The target is DNA-3-methyladenine glycosylase I from Chloroflexota, or possibly one domain of it, an enzyme that removes alkylated bases from DNA.

Target sequence: MDNHHHKTADEYLEMMSKAVFQAGMSRKVVESKWADTREAFSYFNTSFVSQMTEDDLDTLSNDKRVIRNRPKLDGIVHNARVIIDLISEFGSFELYLRSKTNFPSLVRDLRERFKFLGPQSAYFFLQSVGEEVPDHKSWTKSQM

The starting design is a 66-residue minibinder: VTPERRERKVRRIERHLSAAGELDDRLRRALRDYRRNGESHRRELRSALRAFGAMGRFLLAILEQA

Here is the predicted structure of the unmutated complex.
Amino acid sequence: MDNHHHKTADEYLEMMSKAVFQAGMSRKVVESKWADTREAFSYFNTSFVSQMTEDDLDTLSNDKRVIRNRPKLDGIVHNARVIIDLISEFGSFELYLRSKTNFPSLVRDLRERFKFLGPQSAYFFLQSVGEEVPDHKSWTKSQM
Amino acid sequence: VTPERRERKVRRIERHLSAAGELDDRLRRALRDYRRNGESHRRELRSALRAFGAMGRFLLAILEQA
Repeated sequence: MDNHHHKTADEYLEMMSKAVFQAGMSRKVVESKWADTREAFSYFNTSFVSQMTEDDLDTLSNDKRVIRNRPKLDGIVHNARVIIDLISEFGSFELYLRSKTNFPSLVRDLRERFKFLGPQSAYFFLQSVGEEVPDHKSWTKSQM
Repeated sequence: VTPERRERKVRRIERHLSAAGELDDRLRRALRDYRRNGESHRRELRSALRAFGAMGRFLLAILEQA
């Protein structure tokens, strides 16, 4: 049961959501609000987030502690559902991440499945969860 | 509060009880690990307690919504 080398669904959701908010915002601003954002999302419990309704998102959107971007909030709920589906299909999120042959194909697949996860956001998400990533300048140049 | 508004609040809270149950299970495991294995599991116990508390606060906000 305990797997020291693997992260939980909730940890993946949290780090992915952080990358989603960091797109188009100062990283410093996201960091300064993150403790409160984590609290508002019930520490990114995947089951809770995946079942959030429009009324729940309205409640969250009125929370001054949360970064108020309704499309991204909707996207995070979608992303939680995708994580659950991928864990069901592959047995774990790590197995899903390791199912792709190379880094560009992994990023392409993440972008197809997840909302608001562009090439840079996917890079930072993967780095934050301990996956091997190429040199960032090389990656950025390859996406131009 | 109208009966319809009350029922909507109840349904919202009920929708999240499965997730609350998962957080309860996580907390019970964290307590067991802390008791059995000591301070090396304190960080997870703290995390489990915080997640449990945050869920309660969100559900209470549903109830208190005007």

Two binder helices lie across a site where target Y43, F48 and M52 are flanked by acidic E39, D55 and D56. Every structure and binding outcome here comes from computation, not experiment. Mutations are always in the binder, and each variant is built on and compared with the working design, the best so far.

## Variant 1

Problem: L23 rests on target N45, and R57 forms a salt bridge with target E39. What do L23W and R57M do?

Solution: The modelled interaction gets much weaker, and no reliable pose emerges. Methionine cannot keep the salt bridge, though tryptophan's bulk may also matter.

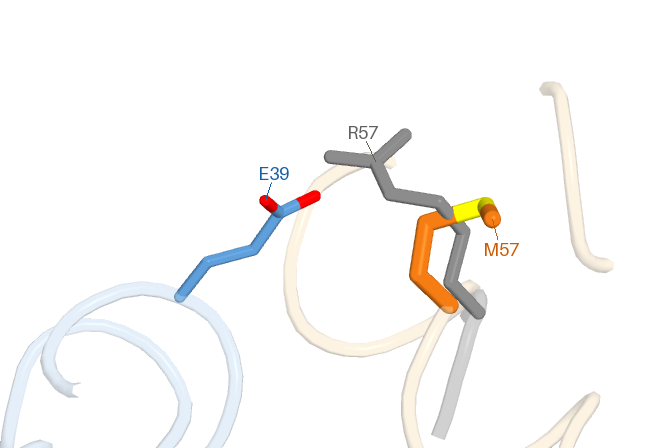
R57M near target E39, with the old side chain gray, the new one orange and target residues blue. In every panel, a dashed line is a polar contact in that particular model; some don't hold up in repeat predictions, and the text doesn't count them.

## Variant 2

Problem: A19 sits against target S47 and F48, and R50 against target Y43. How do A19K and R50A fare?

Solution: They are predicted to be highly damaging, leaving the placement uncertain. Lysine may crowd a snug spot, while alanine offers Y43 little surface.

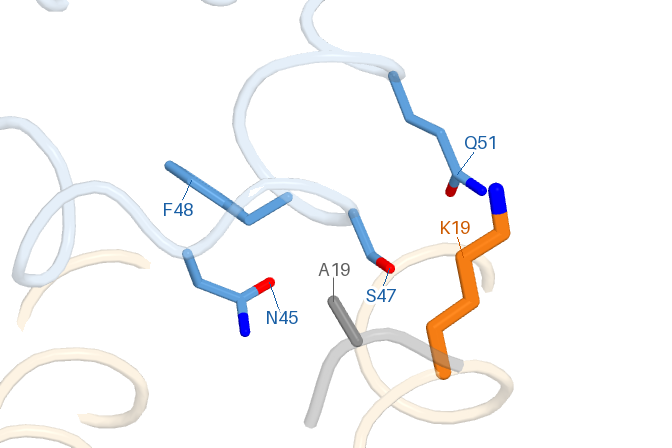
A19K, overlaid on the earlier pose, near target S47 and F48.

## Variant 3

Problem: E22 hydrogen-bonds to target S47, and A51 touches target Y43. What follows from E22R and A51P?

Solution: Predicted binding falls sharply, with no convincing complex. Proline probably disrupts helix 2, and the charge reversal may contribute.

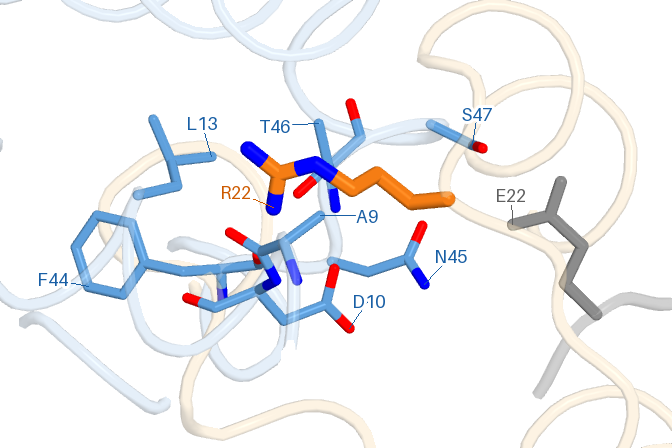
E22R, overlaid on the earlier pose, near target N45 and S47.

## Variant 4

Problem: H16 contacts target F48, Q51 and M52 and hydrogen-bonds to D56, while M55 also meets F48. What about H16F with M55R?

Solution: The pair is predicted to be strongly deleterious, and the pose becomes unreliable. Burying a charge against F48 is a plausible cause.

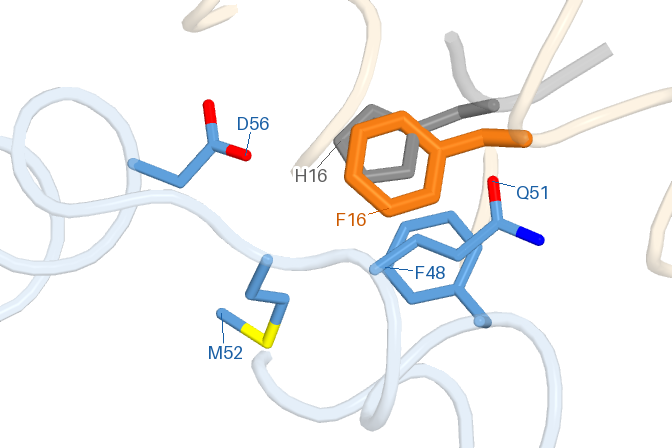
H16F near target F48, Q51, M52 and D56.

## Variant 5

Problem: R12 engages target D55, D56 and T59, and L23 touches target N45. What happens with R12Y and L23S?

Solution: The change is predicted to be neutral and is not kept. The binder adopts another pose, where Y12 hydrogen-bonds to the target A40 backbone and touches D56, while S23 has no steady partner. This says little about tyrosine in the original pose.

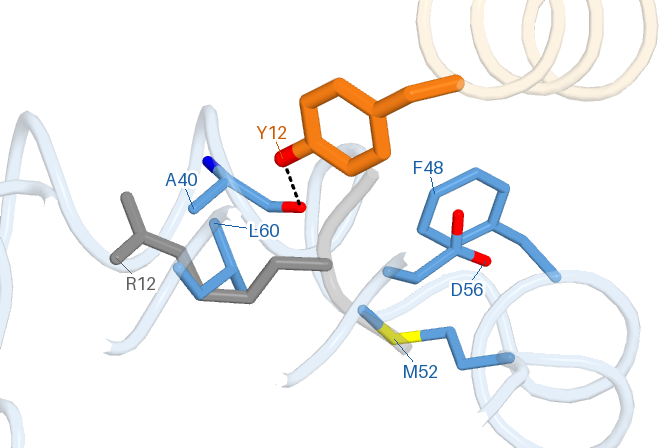
R12Y near target A40 and D56, with the old binder overlaid on the new pose.

## Variant 6

Problem: A19 lies against target S47 and F48, and I62 grazes target D56. How do A19H and I62Q compare?

Solution: A much weaker interaction is predicted, without a dependable pose. Like lysine, histidine may be too large at position 19, although I62Q could share the blame.

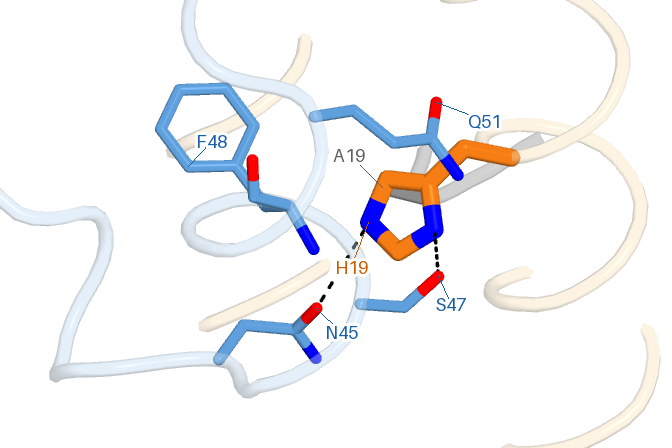
A19H near target S47 and F48.

## Variant 7

Problem: R12 pairs with target D56, and F58 covers target F48, M52 and D56. What does R12Y do alongside F58P?

Solution: This is predicted to be severely damaging, and no clear pose remains. Since R12Y was tolerated earlier, suspicion falls on proline, which removes an aromatic ring and strains the helix.

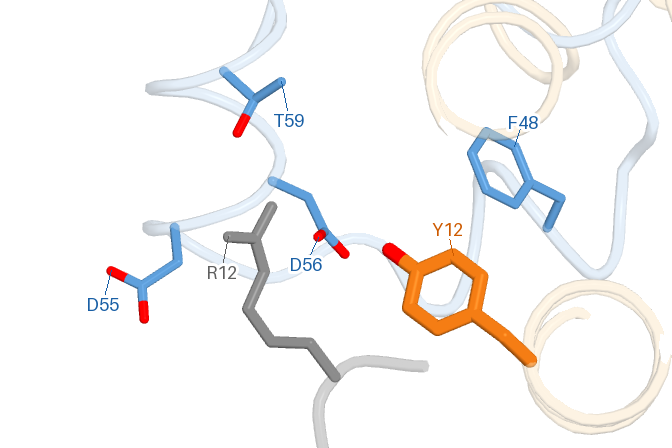
R12Y, overlaid on the earlier pose, near target D55, D56 and T59.

## Variant 8

Problem: H16 sits on the target's F48 patch, while binder S47 has no steady partner. What comes of H16F and S47R?

Solution: The modelled interaction gets stronger, and this becomes the working design. F16 keeps histidine's neighbours but not its hydrogen bond. R47 forms a salt bridge with target E14, packs against Y43 and hydrogen-bonds to its backbone, despite target R38 nearby. Binder R26 also pairs with target D10. Both mutations may help, and M55R now looks the likelier culprit in variant 4.

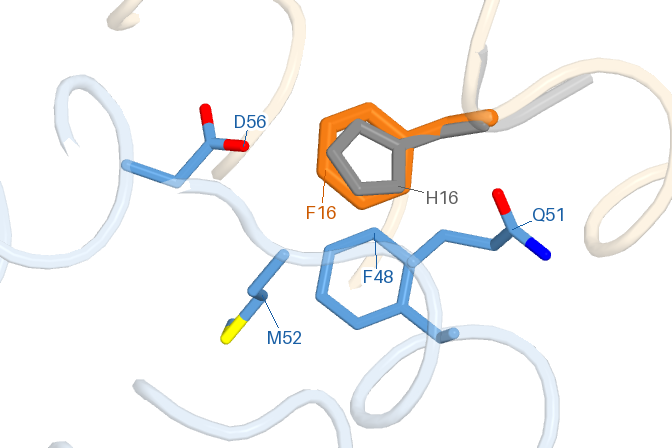
H16F near target F48, Q51, M52 and D56.

## Variant 9

Problem: A61 makes no lasting contact, and binder Q65 hydrogen-bonds to target T59. What do A61M and Q65E bring?

Solution: They are predicted to be beneficial, and both are kept. M61 brushes target T59 and D63, E65 retains the hydrogen bond, and binder F58 now reaches T59. Slightly closer seating may explain the gain.

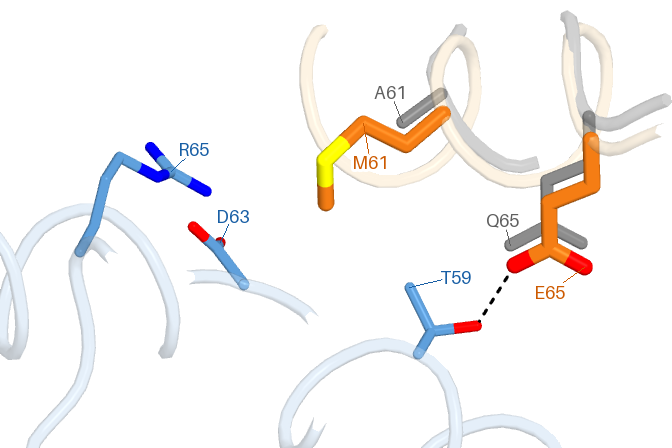
Q65E and A61M near target T59, D63 and R65.

## Variant 10

Problem: A19 touches target S47 and F48, while binder L60 has no steady contact. What is the effect of A19V and L60V?

Solution: Both are predicted to be tolerated, without gain, so the working design stands. V19 keeps alanine's partners and V60 finds none. Position 19 apparently has room for a small branched side chain.

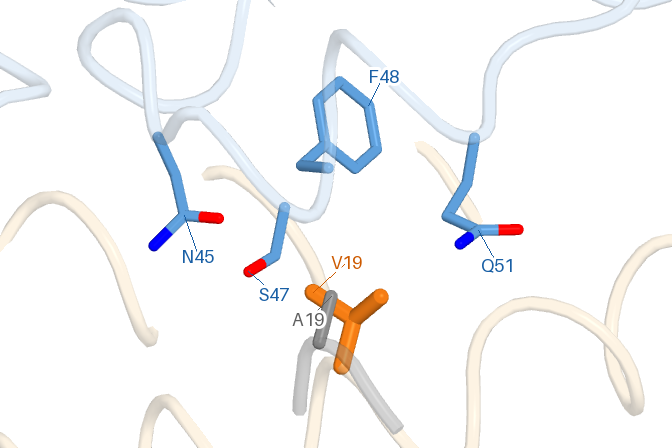
A19V near target S47 and F48.

## Variant 11

Problem: A30 has no stable target contact, and R50 leans on target Y43. How do A30L and R50Y perform?

Solution: The pair is predicted to be advantageous and joins the working design. Y50 still meets Y43, perhaps with better ring-to-ring packing. L30 makes no steady contact, but an indirect contribution is possible.

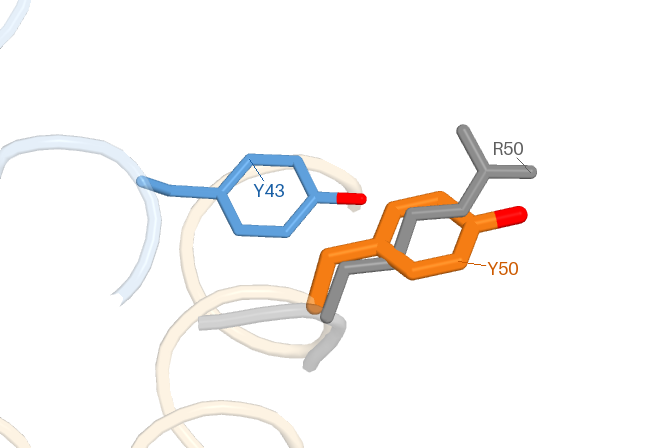
R50Y beside target Y43.

## Variant 12

Problem: R26 pairs with target D10, and M61 skims target T59, D63 and R65. What happens with R26Y and M61Y?

Solution: The modelled interaction gets far weaker, with no trustworthy pose. The lost salt bridge or a rigid ring at position 61 could be responsible.

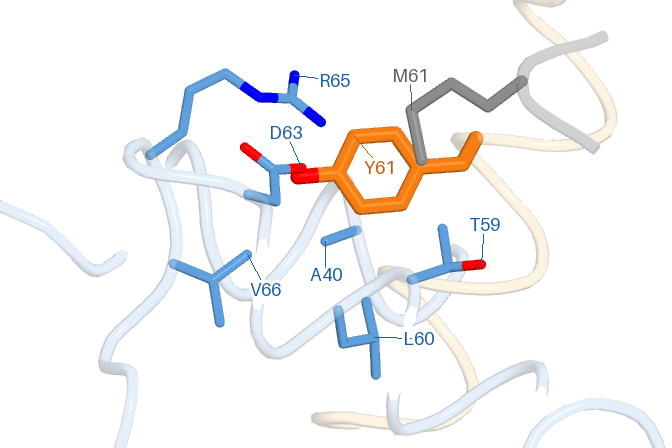
M61Y, overlaid on the earlier pose, near target T59, D63 and R65.

## Variant 13

Problem: R47 engages target E11, E14 and Y43, and Y50 also touches Y43. What if R47S and Y50R restore the starting residues?

Solution: The reversal is predicted to be deleterious. Binder S47 holds no contact, while R50 still reaches Y43, so losing the E14 salt bridge is a likely cost.

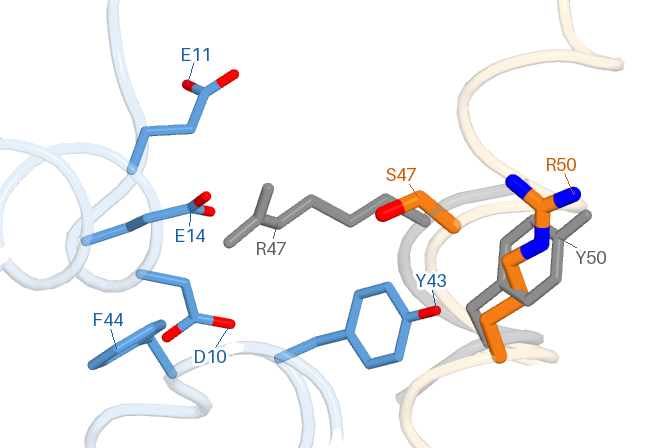
R47S and Y50R near target E11, E14 and Y43.

## Variant 14

Problem: S18 only grazes target Q51, while R47 bridges to target E14. What about S18A with R47S?

Solution: Again the modelled interaction gets weaker. Neither new residue holds a contact. With Y50 retained this time, the shared R47S is the probable cause.

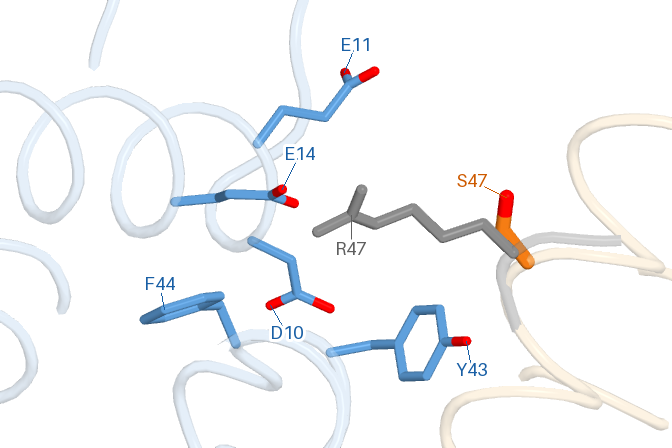
R47S near target E11, E14 and Y43.

## Variant 15

Problem: R57 pairs with target E39, and L59 lightly touches target F48. How do R57Y and L59F fare?

Solution: They are predicted to be very damaging. Y57 hydrogen-bonds to target D36 and lies against E39 and A40, while F59 has no steady partner and helix 1 loses contacts. The new contacts apparently cannot make up for the charge pair and lost packing.

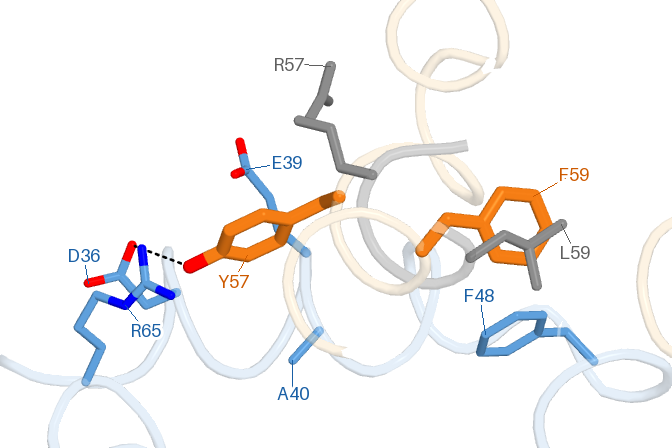
R57Y and L59F near target D36, E39, A40 and F48.

## Variant 16

Problem: R12 forms a salt bridge with target D56, and R57 with target E39. What follows from R12S and R57H?

Solution: Predicted binding drops steeply. S12 keeps just a hydrogen bond to D56, and H57 barely reaches target R65. Giving up charge pairing on both helices is the likely reason.

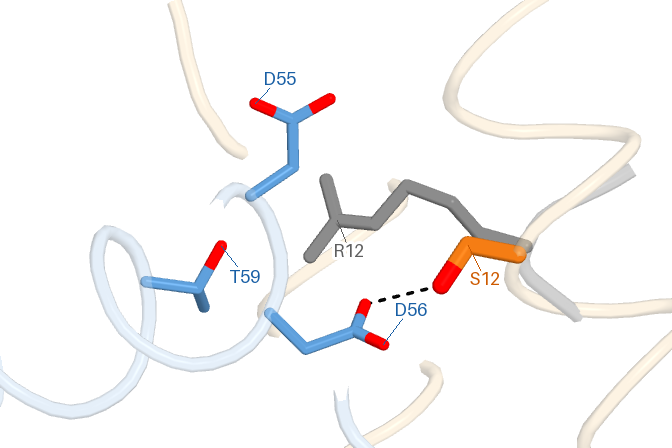
R12S near target D55, D56 and T59.

## Variant 17

Problem: R12 contacts target D55, D56 and T59, and R47 reaches target E11, E14 and Y43. What do R12K and R47Q do?

Solution: The modelled interaction gets much weaker. K12 pairs with D55 instead of D56, and Q47 touches E11 and hydrogen-bonds to target T8 but loses E14. Binder F16 also sheds contacts. Arginine's branched, charged tip may matter at either position.

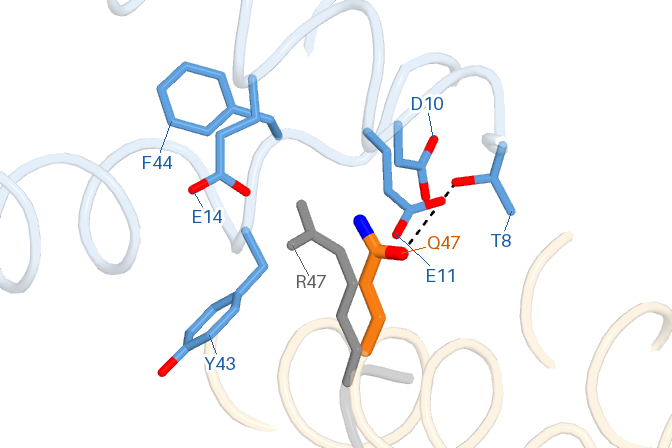
R47Q near target T8, E11, E14 and Y43.

## Variant 18

Problem: Neither R5 nor D24 steadily touches the target. What comes of R5T and D24A?

Solution: They are predicted to be beneficial and are carried forward. Neither new residue contacts the target, though binder R15 gains a hydrogen bond to the target Q51 backbone and L59 settles on F48. The contacts do not explain how the mutations act.

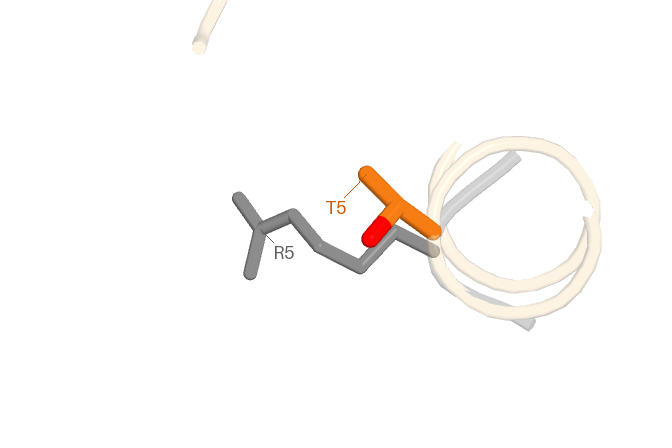
R5T, with no target residue close enough to draw.

## Variant 19

Problem: R8 pairs with target D55, and F16 lies on target F48, Q51, M52 and D56. What is the effect of R8N and F16D?

Solution: The pair is predicted to be strongly deleterious, with no credible pose. Aspartate would put negative charge against a hydrophobic patch and beside D56, while asparagine gives up a salt bridge.

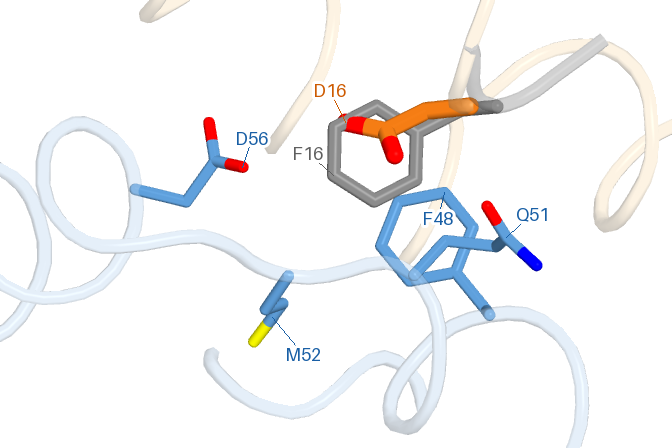
F16D, overlaid on the earlier pose, near target F48, M52 and D56.

## What the target wants

The best design is variant 18: VTPETRERKVRRIERFLSAAGELADRLRRLLRDYRRNGESHRRELRRALYAFGAMGRFLLMILEEA

It carries R5T, H16F, D24A, A30L, S47R, R50Y, A61M and Q65E. Its modelled interaction is far stronger than the starting design's, with a confidently predicted interface.

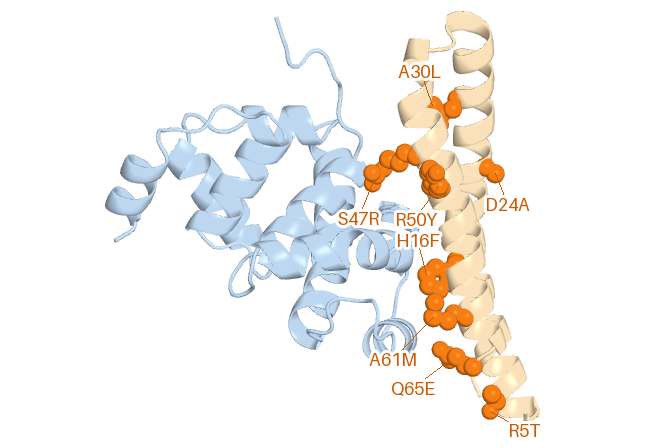
The final complex, with the target pale blue, the binder pale orange and side chains that differ from the start as orange spheres.

The predictions favor a hydrophobic centre, with binder F16, M55 and F58 on target F48 and a small residue at position 19. Binder Y50, A51 and A54 cover target Y43, while M61 and E65 meet target T59.

Around that centre, they favor arginines facing the target's acids: binder R8 with D55, R12 and R15 with D56, R26 with D10, R47 with E14, and R57 with E39. Because mutations came in pairs, individual roles remain inferences, with R47 among the best supported.

The predictions argue against proline in helix 2, charge at positions 16 or 55, bulk at position 19, and trading away the salt bridges of binder R47 and R57.